Tuning a minibinder against a DUF1273 protein

The target is a DUF1273 domain-containing protein from Bacillota.

Target sequence: MSSCALTGHRELRRDFSEDLLEKQLEDLIENGTDTFYCGMAVGFDLVCAKILLRCKERYPLKLIACIPHPNQSERFSAYWKKEYEECVAKADERVIVSKEYTDGCMQKRNRYMVDHADFVFAYLFSETGGTAATVRYAKQKGKPIRYYGQPYMPFYN

Starting minibinder: MKKKKKKSDFEETRDNVKEAYRLLKDYIIRPGLFTEIMLKDIFEDLLAYLRKQLKKGRISKKEFEELKKLADKFEKELIKLVKKLR

Here is the predicted structure of the unmutated complex.
Amino acid sequence: MSSCALTGHRELRRDFSEDLLEKQLEDLIENGTDTFYCGMAVGFDLVCAKILLRCKERYPLKLIACIPHPNQSERFSAYWKKEYEECVAKADERVIVSKEYTDGCMQKRNRYMVDHADFVFAYLFSETGGTAATVRYAKQKGKPIRYYGQPYMPFYN
Amino acid sequence: MKKKKKKSDFEETRDNVKEAYRLLKDYIIRPGLFTEIMLKDIFEDLLAYLRKQLKKGRISKKEFEELKKLADKFEKELIKLVKKLR
């Protein structure tokens, strides 16, 4: 069994497909991933969290909400705040990495996820920003990266 | 009824290298966000897989070098294809 850190942009491009994402997450589960670390950010993170909570109806898996500070959703839109609150409440575990907002709390949360996971699943289309930084950190730590949009490889076990 | 002969560890490993190439090639020609960064990362993972097979004794050092050359050739071909399609 293995664990996955989810990382992805807050912006979902026009060609982003939730159907493809769901299929790829199901492929990970069917090939032995049973634990997902999610940063609960707007966009990719919360879409993944919602899909995984539906998958729990069919598959034994854990969703671990990795929260940078207690007020993460304070500035989310009404839509994303509702999604956030529902997903956090239904997560199997919650990890809060800082007591309050600090300038580095997002990075601290991202590094916590990478450090505790066997590999990273990434939605990455820009070389700048938090997602790109998280992928660079994961590579530095020797963690495999698997990408939204890439096929599942025969050598992944 | 006669069963097909079971693959050796080398044949299985080689077939995984070839299948990875086929899958990646098929995905590259589709519209999307497939990048050189993604290819390089996938081939680094493939190389790590080959090293693991060598460490487990499933392939010899000579077989490892053969499959590494094949993987390197495939990576170069796919990077060229990605650059051409941009």

All structures and binding outcomes here come from computed models of the complex, not from measurements.

What does Y27W+I42L do? Tyr27, in the binder's first helix, lies against target Gly149, Gln150 and Pro151, while Ile42, in the second, touches target Gln150 and Met153. Predicted binding is about unchanged, so the starting design remains the parent, the best so far. Trp27 adds a hydrogen bond to the Gly149 backbone, Leu42 loses Met153, and the binder shifts position. A gain and a loss may cancel.

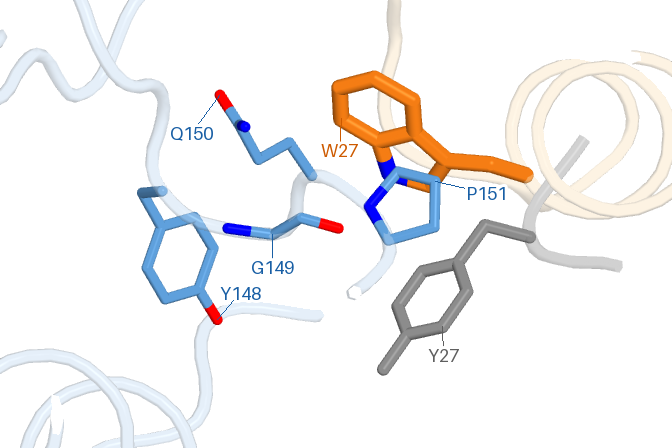
Y27W beside target Tyr148, Gly149, Gln150 and Pro151, with the old side chain gray, the new one orange and target residues blue. Only one of the repeated predictions is pictured each time, with dashes for its possible hydrogen bonds; only those that persist from model to model count as bonds in the text.

How about N16M+I37M? Asn16, in the first helix, touches target Pro154, and Ile37, in the second, touches target Glu127. The mutant is predicted to bind more tightly and becomes the parent. Met16 reaches Phe155 as well as Pro154, and Met37 settles against target Leu124 and Tyr147. Both flexible, greasy side chains find nonpolar partners, so either could be responsible.

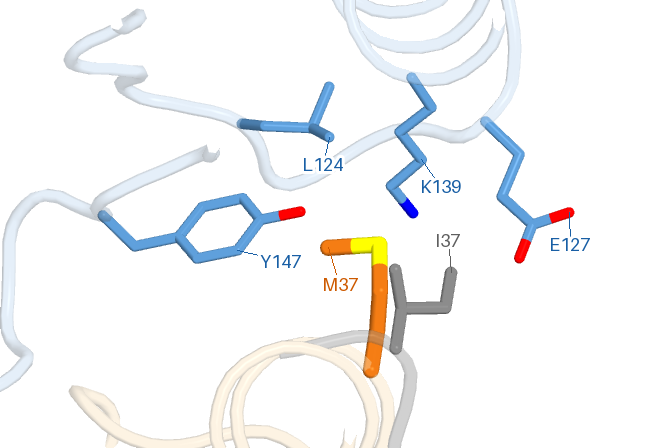
I37M with target Leu124, Glu127, Lys139 and Tyr147.

What happens with L24M+M38L? First-helix Leu24 rests on target Pro151 and Met153, and second-helix Met38 on target Tyr147 and Gln150. The calculation strongly disfavors the pair. Met24 loses Pro151, Leu38 loses Gln150, and the binder's Met37 comes off Tyr147. Both swaps preserve hydrophobicity, so shape is the likely problem.

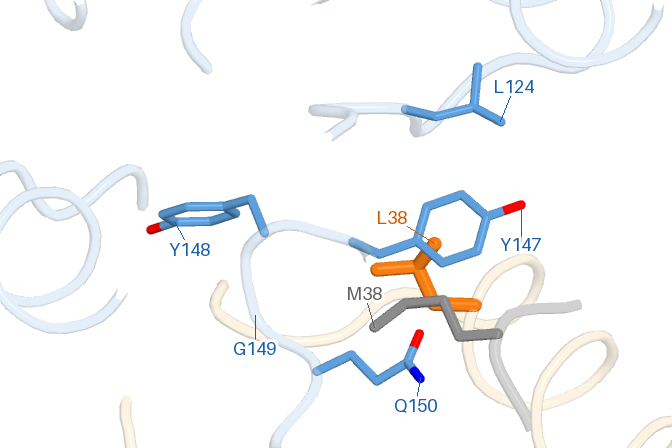
M38L with target Leu124, Tyr147, Tyr148, Gly149 and Gln150.

Does P31Y make a difference? The binder's Pro31, late in the first helix, has no consistent target contact. This mutant is a better predicted binder and is carried forward. Tyr31 reaches Leu20 on a target helix, and the binder's Leu33 picks up target Asp15 and Gly149. The ring probably extends the interface, though removing proline may also let the backbone adjust.

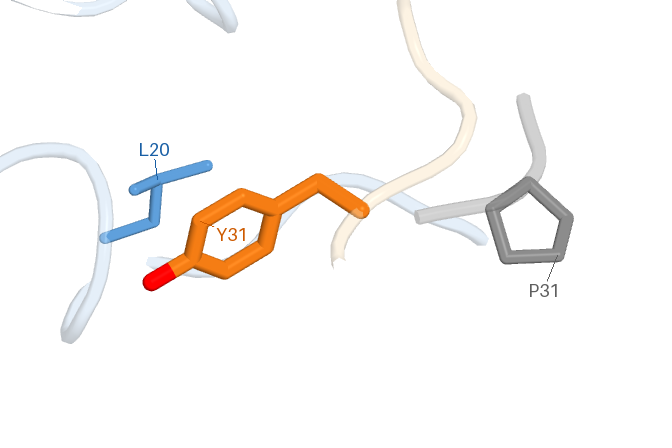
P31Y near target Leu20, with the old binder overlaid on the new pose.

What follows from L24F? The binder's Leu24 still spans target Pro151 and Met153. By the model, the mutant is far less likely to bind. Phe24 keeps only Met153, and the binder's Met37 loses target Tyr147. A rigid ring seems to fit this spot poorly, with effects that reach the other helix.

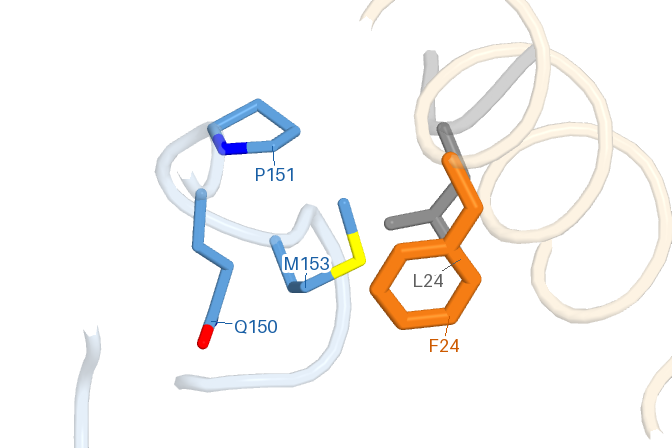
L24F with target Gln150, Pro151 and Met153.

How does Y27L+I42Y fare? The binder's Tyr27 touches target Gln150 and Pro151, and its Ile42 touches target Gln150 and Met153. The mutant is a much poorer predicted binder. The model cannot place it reliably, so contacts offer no explanation. Losing one ring or crowding in the other could be to blame.

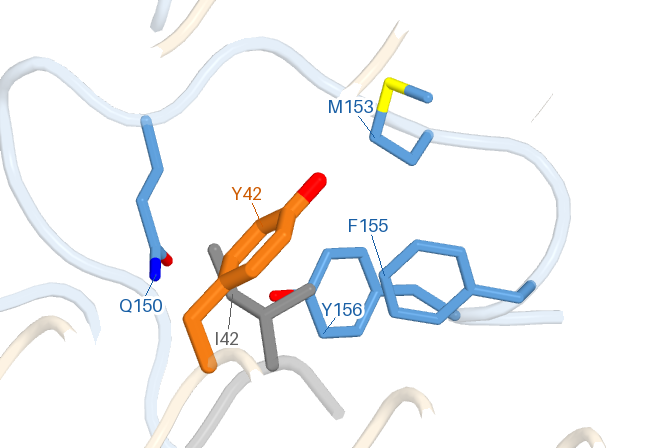
I42Y with target Gln150, Met153, Phe155 and Tyr156.

And Y27W alone? In the parent, Tyr27 sits on target Gln150 and Pro151. The swap is favored by the calculation and is kept. Trp27 holds those partners and adds target Gly149, Leu20, Lys23 and Gln24, so its broad ring appears to bridge the target's loop and helix. The earlier tie involved both I42L and a different parent, and either may have hidden this benefit.

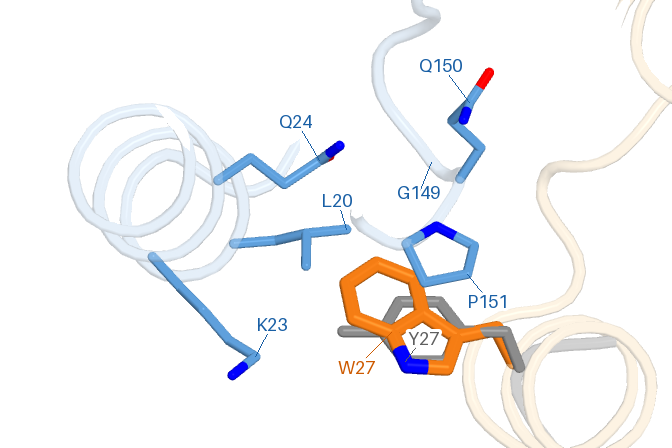
Y27W with target Leu20, Lys23, Gln24, Gly149, Gln150 and Pro151.

What about M16L? The binder's Met16 covers target Pro154 and Phe155. The calculation sees little difference, and methionine stays. Leu16 touches the same residues, suggesting that either aliphatic side chain can serve.

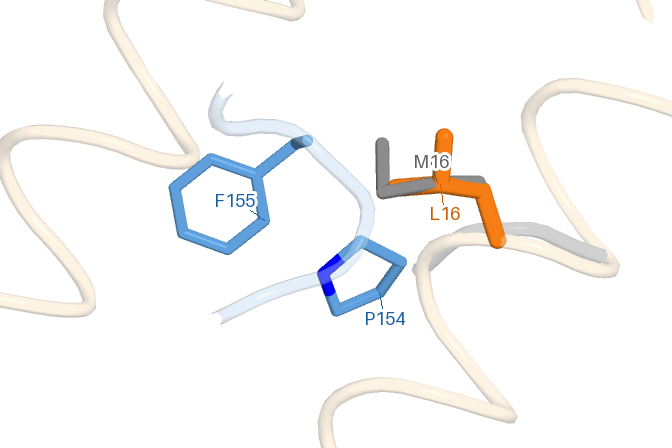
M16L with target Pro154 and Phe155.

Where does M16K+Y49L lead? Met16 lies on target Pro154 and Phe155, and second-helix Tyr49 also meets Phe155. The mutant is predicted to bind much more weakly. Leu49 still reaches Phe155, but the binder's Lys16 and Asp45 no longer do. A charge beside this greasy patch, the loss of the tyrosine ring, or both may be costly.

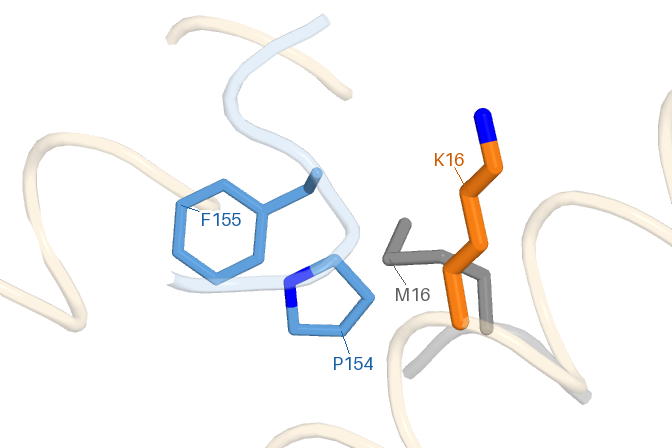
M16K with target Pro154 and Phe155.

What comes of M16F+L23I? Alongside Met16 on target Pro154 and Phe155, first-helix Leu23 touches target Pro151. The combination is computed to be very unfavorable. Ile23 gains Met153, but Phe16 only grazes Pro154, and the binder's Ala20, Trp27 and Met37 each give up a partner. Such scattered losses suggest a disturbed fit, which cannot be pinned on either swap.

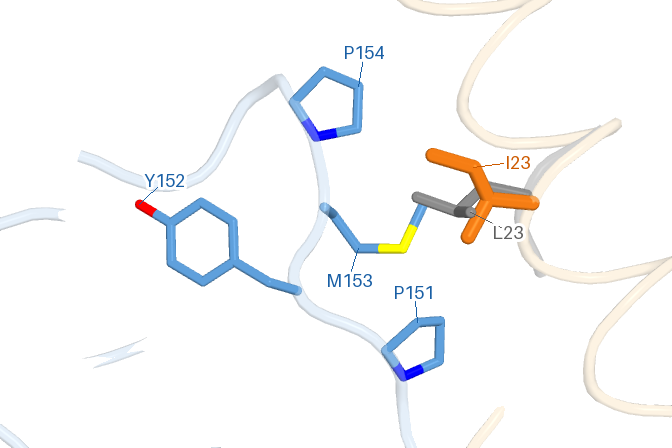
L23I with target Pro151, Tyr152, Met153 and Pro154.

How does the model judge L23F+I42V? The binder's Leu23 touches target Pro151, and its Ile42 now meets target Gln150, Met153 and Phe155. Predicted binding is far weaker. Phe23 adds Met153 and Trp27 hydrogen-bonds to the target's Gly149 backbone, but the shorter Val42 misses Phe155 and the binder's Ala20 leaves target Pro154. Looser packing there may outweigh the gains, though the contacts leave the size of the drop unexplained.

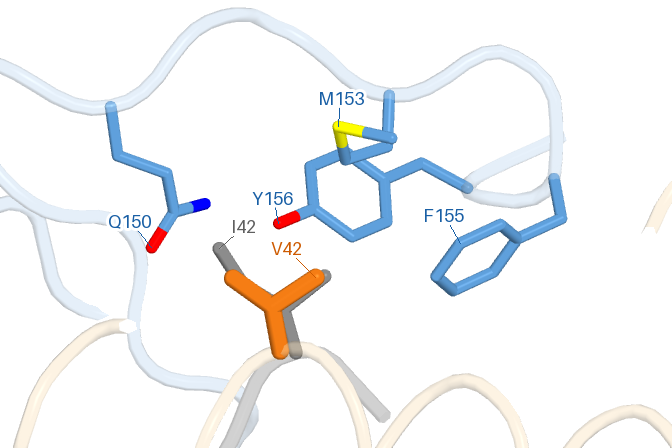
I42V with target Gln150, Met153, Phe155 and Tyr156.

What does I42T change? The binder's Ile42 nestles among target Gln150, Met153 and Phe155. This mutant is a poorer predicted binder. Thr42 hydrogen-bonds to Gln150 and keeps Met153 but loses Phe155, while Ala20 again leaves target Pro154. The new bond apparently cannot replace isoleucine's nonpolar bulk.

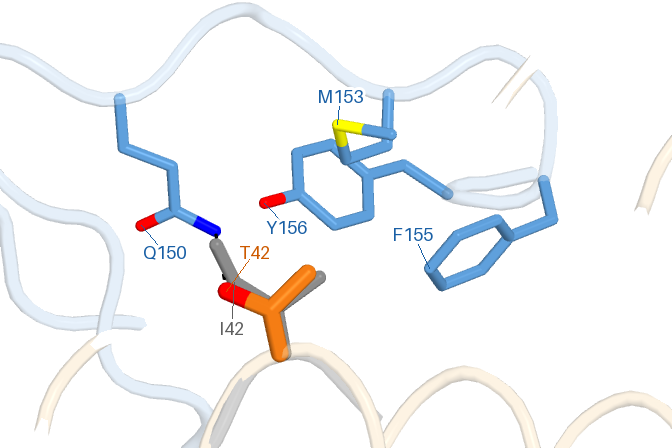
I42T with target Gln150, Met153, Phe155 and Tyr156.

What is the effect of A20G+D41Q? First-helix Ala20 touches target Pro154 and Phe155. Second-helix Asp41 forms a salt bridge with target Lys139, and both leans on and hydrogen-bonds to target Tyr147. The mutant is strongly disfavored by the calculation. Both new residues only brush the target, and the binder's Met37 loses Leu124 and Tyr147. Glutamine lacks the charge for the bridge, while glycine removes a methyl group and tends to loosen helices, so both are plausible causes.

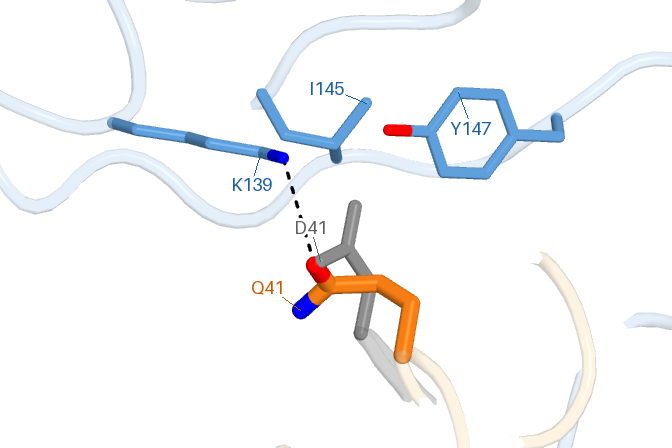
D41Q with target Lys139, Ile145 and Tyr147.

How does D45L turn out? Asp45, in the binder's second helix, touches target Phe155. The swap is computed to be highly unfavorable. Leu45 adds target Pro144 and Tyr156, yet Trp27 loses target Lys23 and Ile42 loses target Met153. Leucine may unsettle the fit elsewhere, or this site may prefer a polar tip.

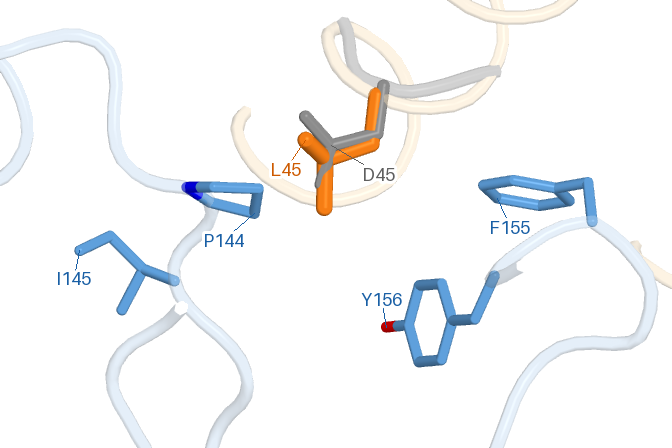
D45L with target Pro144, Ile145, Phe155 and Tyr156.

What about F34L+D45E? Phe34, in the loop between the binder's helices, touches target Gln150 and Pro151, and Asp45 touches target Phe155. Tighter binding is predicted, and this mutant becomes the parent. Leu34 keeps only Gln150, and Met37 loses target Leu124. The longer Glu45 keeps Phe155, adds target Tyr156 and forms a salt bridge with target Arg146. That reach could explain the gain, but neither swap is tested alone.

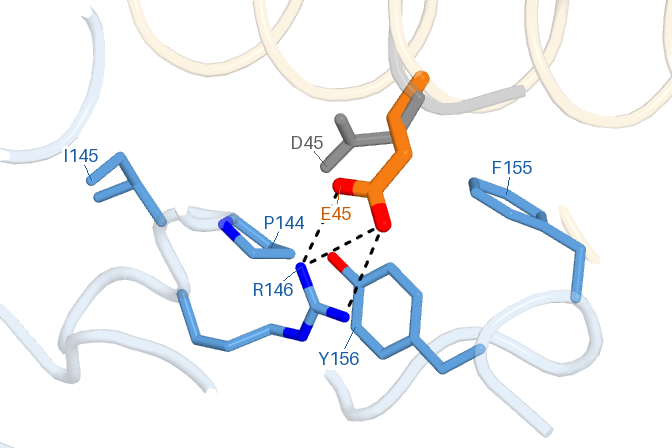
D45E with target Pro144, Ile145, Arg146, Phe155 and Tyr156.

What does A20L+L24M bring? The binder's Ala20 sits on target Pro154 and Phe155, and its Leu24 on target Pro151 and Met153. The model rates this mutant less likely to bind. Both positions keep their partners and the new leucine adds Met153, but Glu45 loses target Tyr156. Crowding is possible, though the contacts give no clear reason.

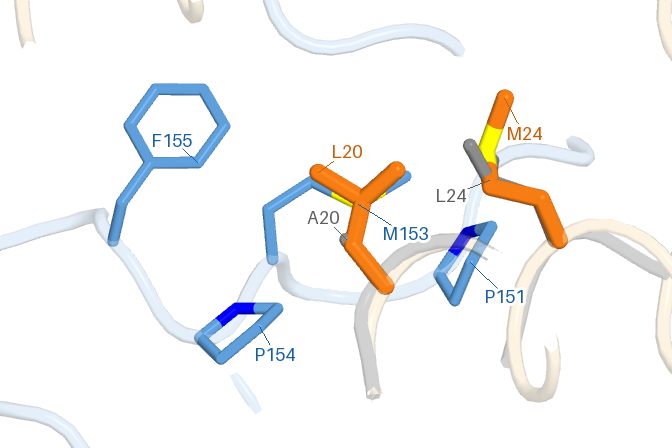
A20L+L24M with target Pro151, Met153, Pro154 and Phe155.

What happens with E45Q? The binder's Glu45 pairs with target Arg146 and touches target Phe155 and Tyr156. Predicted binding holds about level, and glutamate stays. Gln45 gives up Arg146 and Tyr156, keeps Phe155 and hydrogen-bonds to the backbone of target Ile145. The salt bridge thus seems replaceable by another polar interaction.

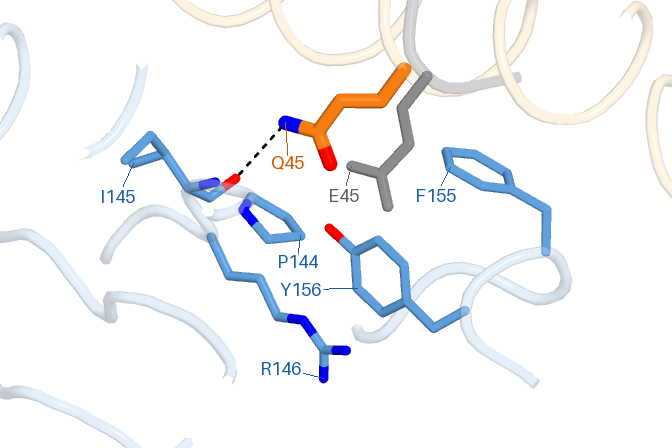
E45Q with target Pro144, Ile145, Arg146, Phe155 and Tyr156.

And what of Y31W? The binder's Tyr31 rests on target Leu20. The swap is computed to be roughly neutral, so the parent stands. Trp31 touches the same leucine, and its larger ring appears to add nothing.

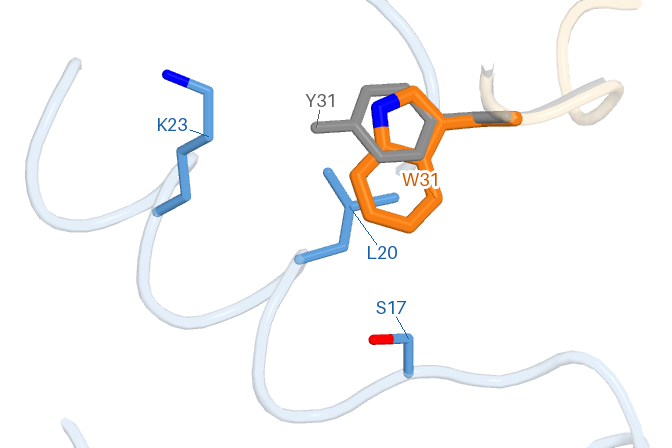
Y31W with target Ser17, Leu20 and Lys23.

The best design overall carries N16M+Y27W+P31Y+F34L+I37M+D45E. It is a far better predicted binder than the start, with a confidently modelled interface.

Final minibinder: MKKKKKKSDFEETRDMVKEAYRLLKDWIIRYGLLTEMMLKDIFEELLAYLRKQLKKGRISKKEFEELKKLADKFEKELIKLVKKLR

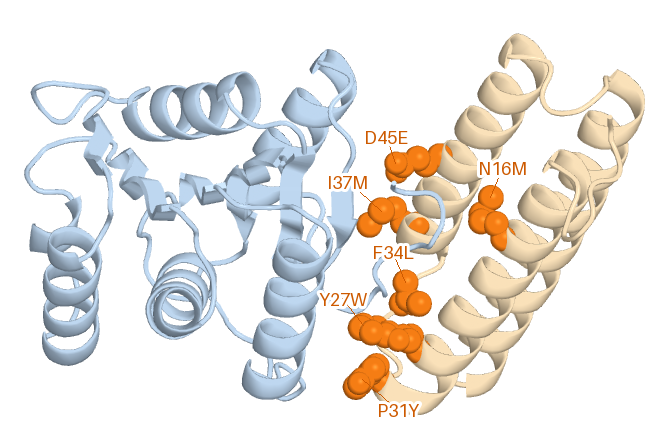
The final complex, with the target pale blue, the binder pale orange and side chains that differ from the start as orange spheres.

The predictions favor close, mostly nonpolar packing along the target's loop from Gly149 to Tyr156. On the binder, that means methionine or leucine at 16, alanine at 20, leucine at 23 and 24, and isoleucine at 42, with Leu46 and Tyr49 against target Phe155. Tryptophan at 27 and tyrosine or tryptophan at 31 extend the interface to the target helix bearing Leu20. Binder Met37 and Met38 cover target Tyr147, and Asp41 pairs with target Lys139, while position 45 suits a long polar side chain, glutamate or glutamine. The support for positions 20, 23, 37, 38, 41 and 49 comes only from paired swaps, and 46 is never varied.

The clearest things to avoid, by the calculation, are phenylalanine at binder position 24, threonine at 42 and leucine at 45. An added contact or hydrogen bond tends to be disfavored when it costs packing elsewhere.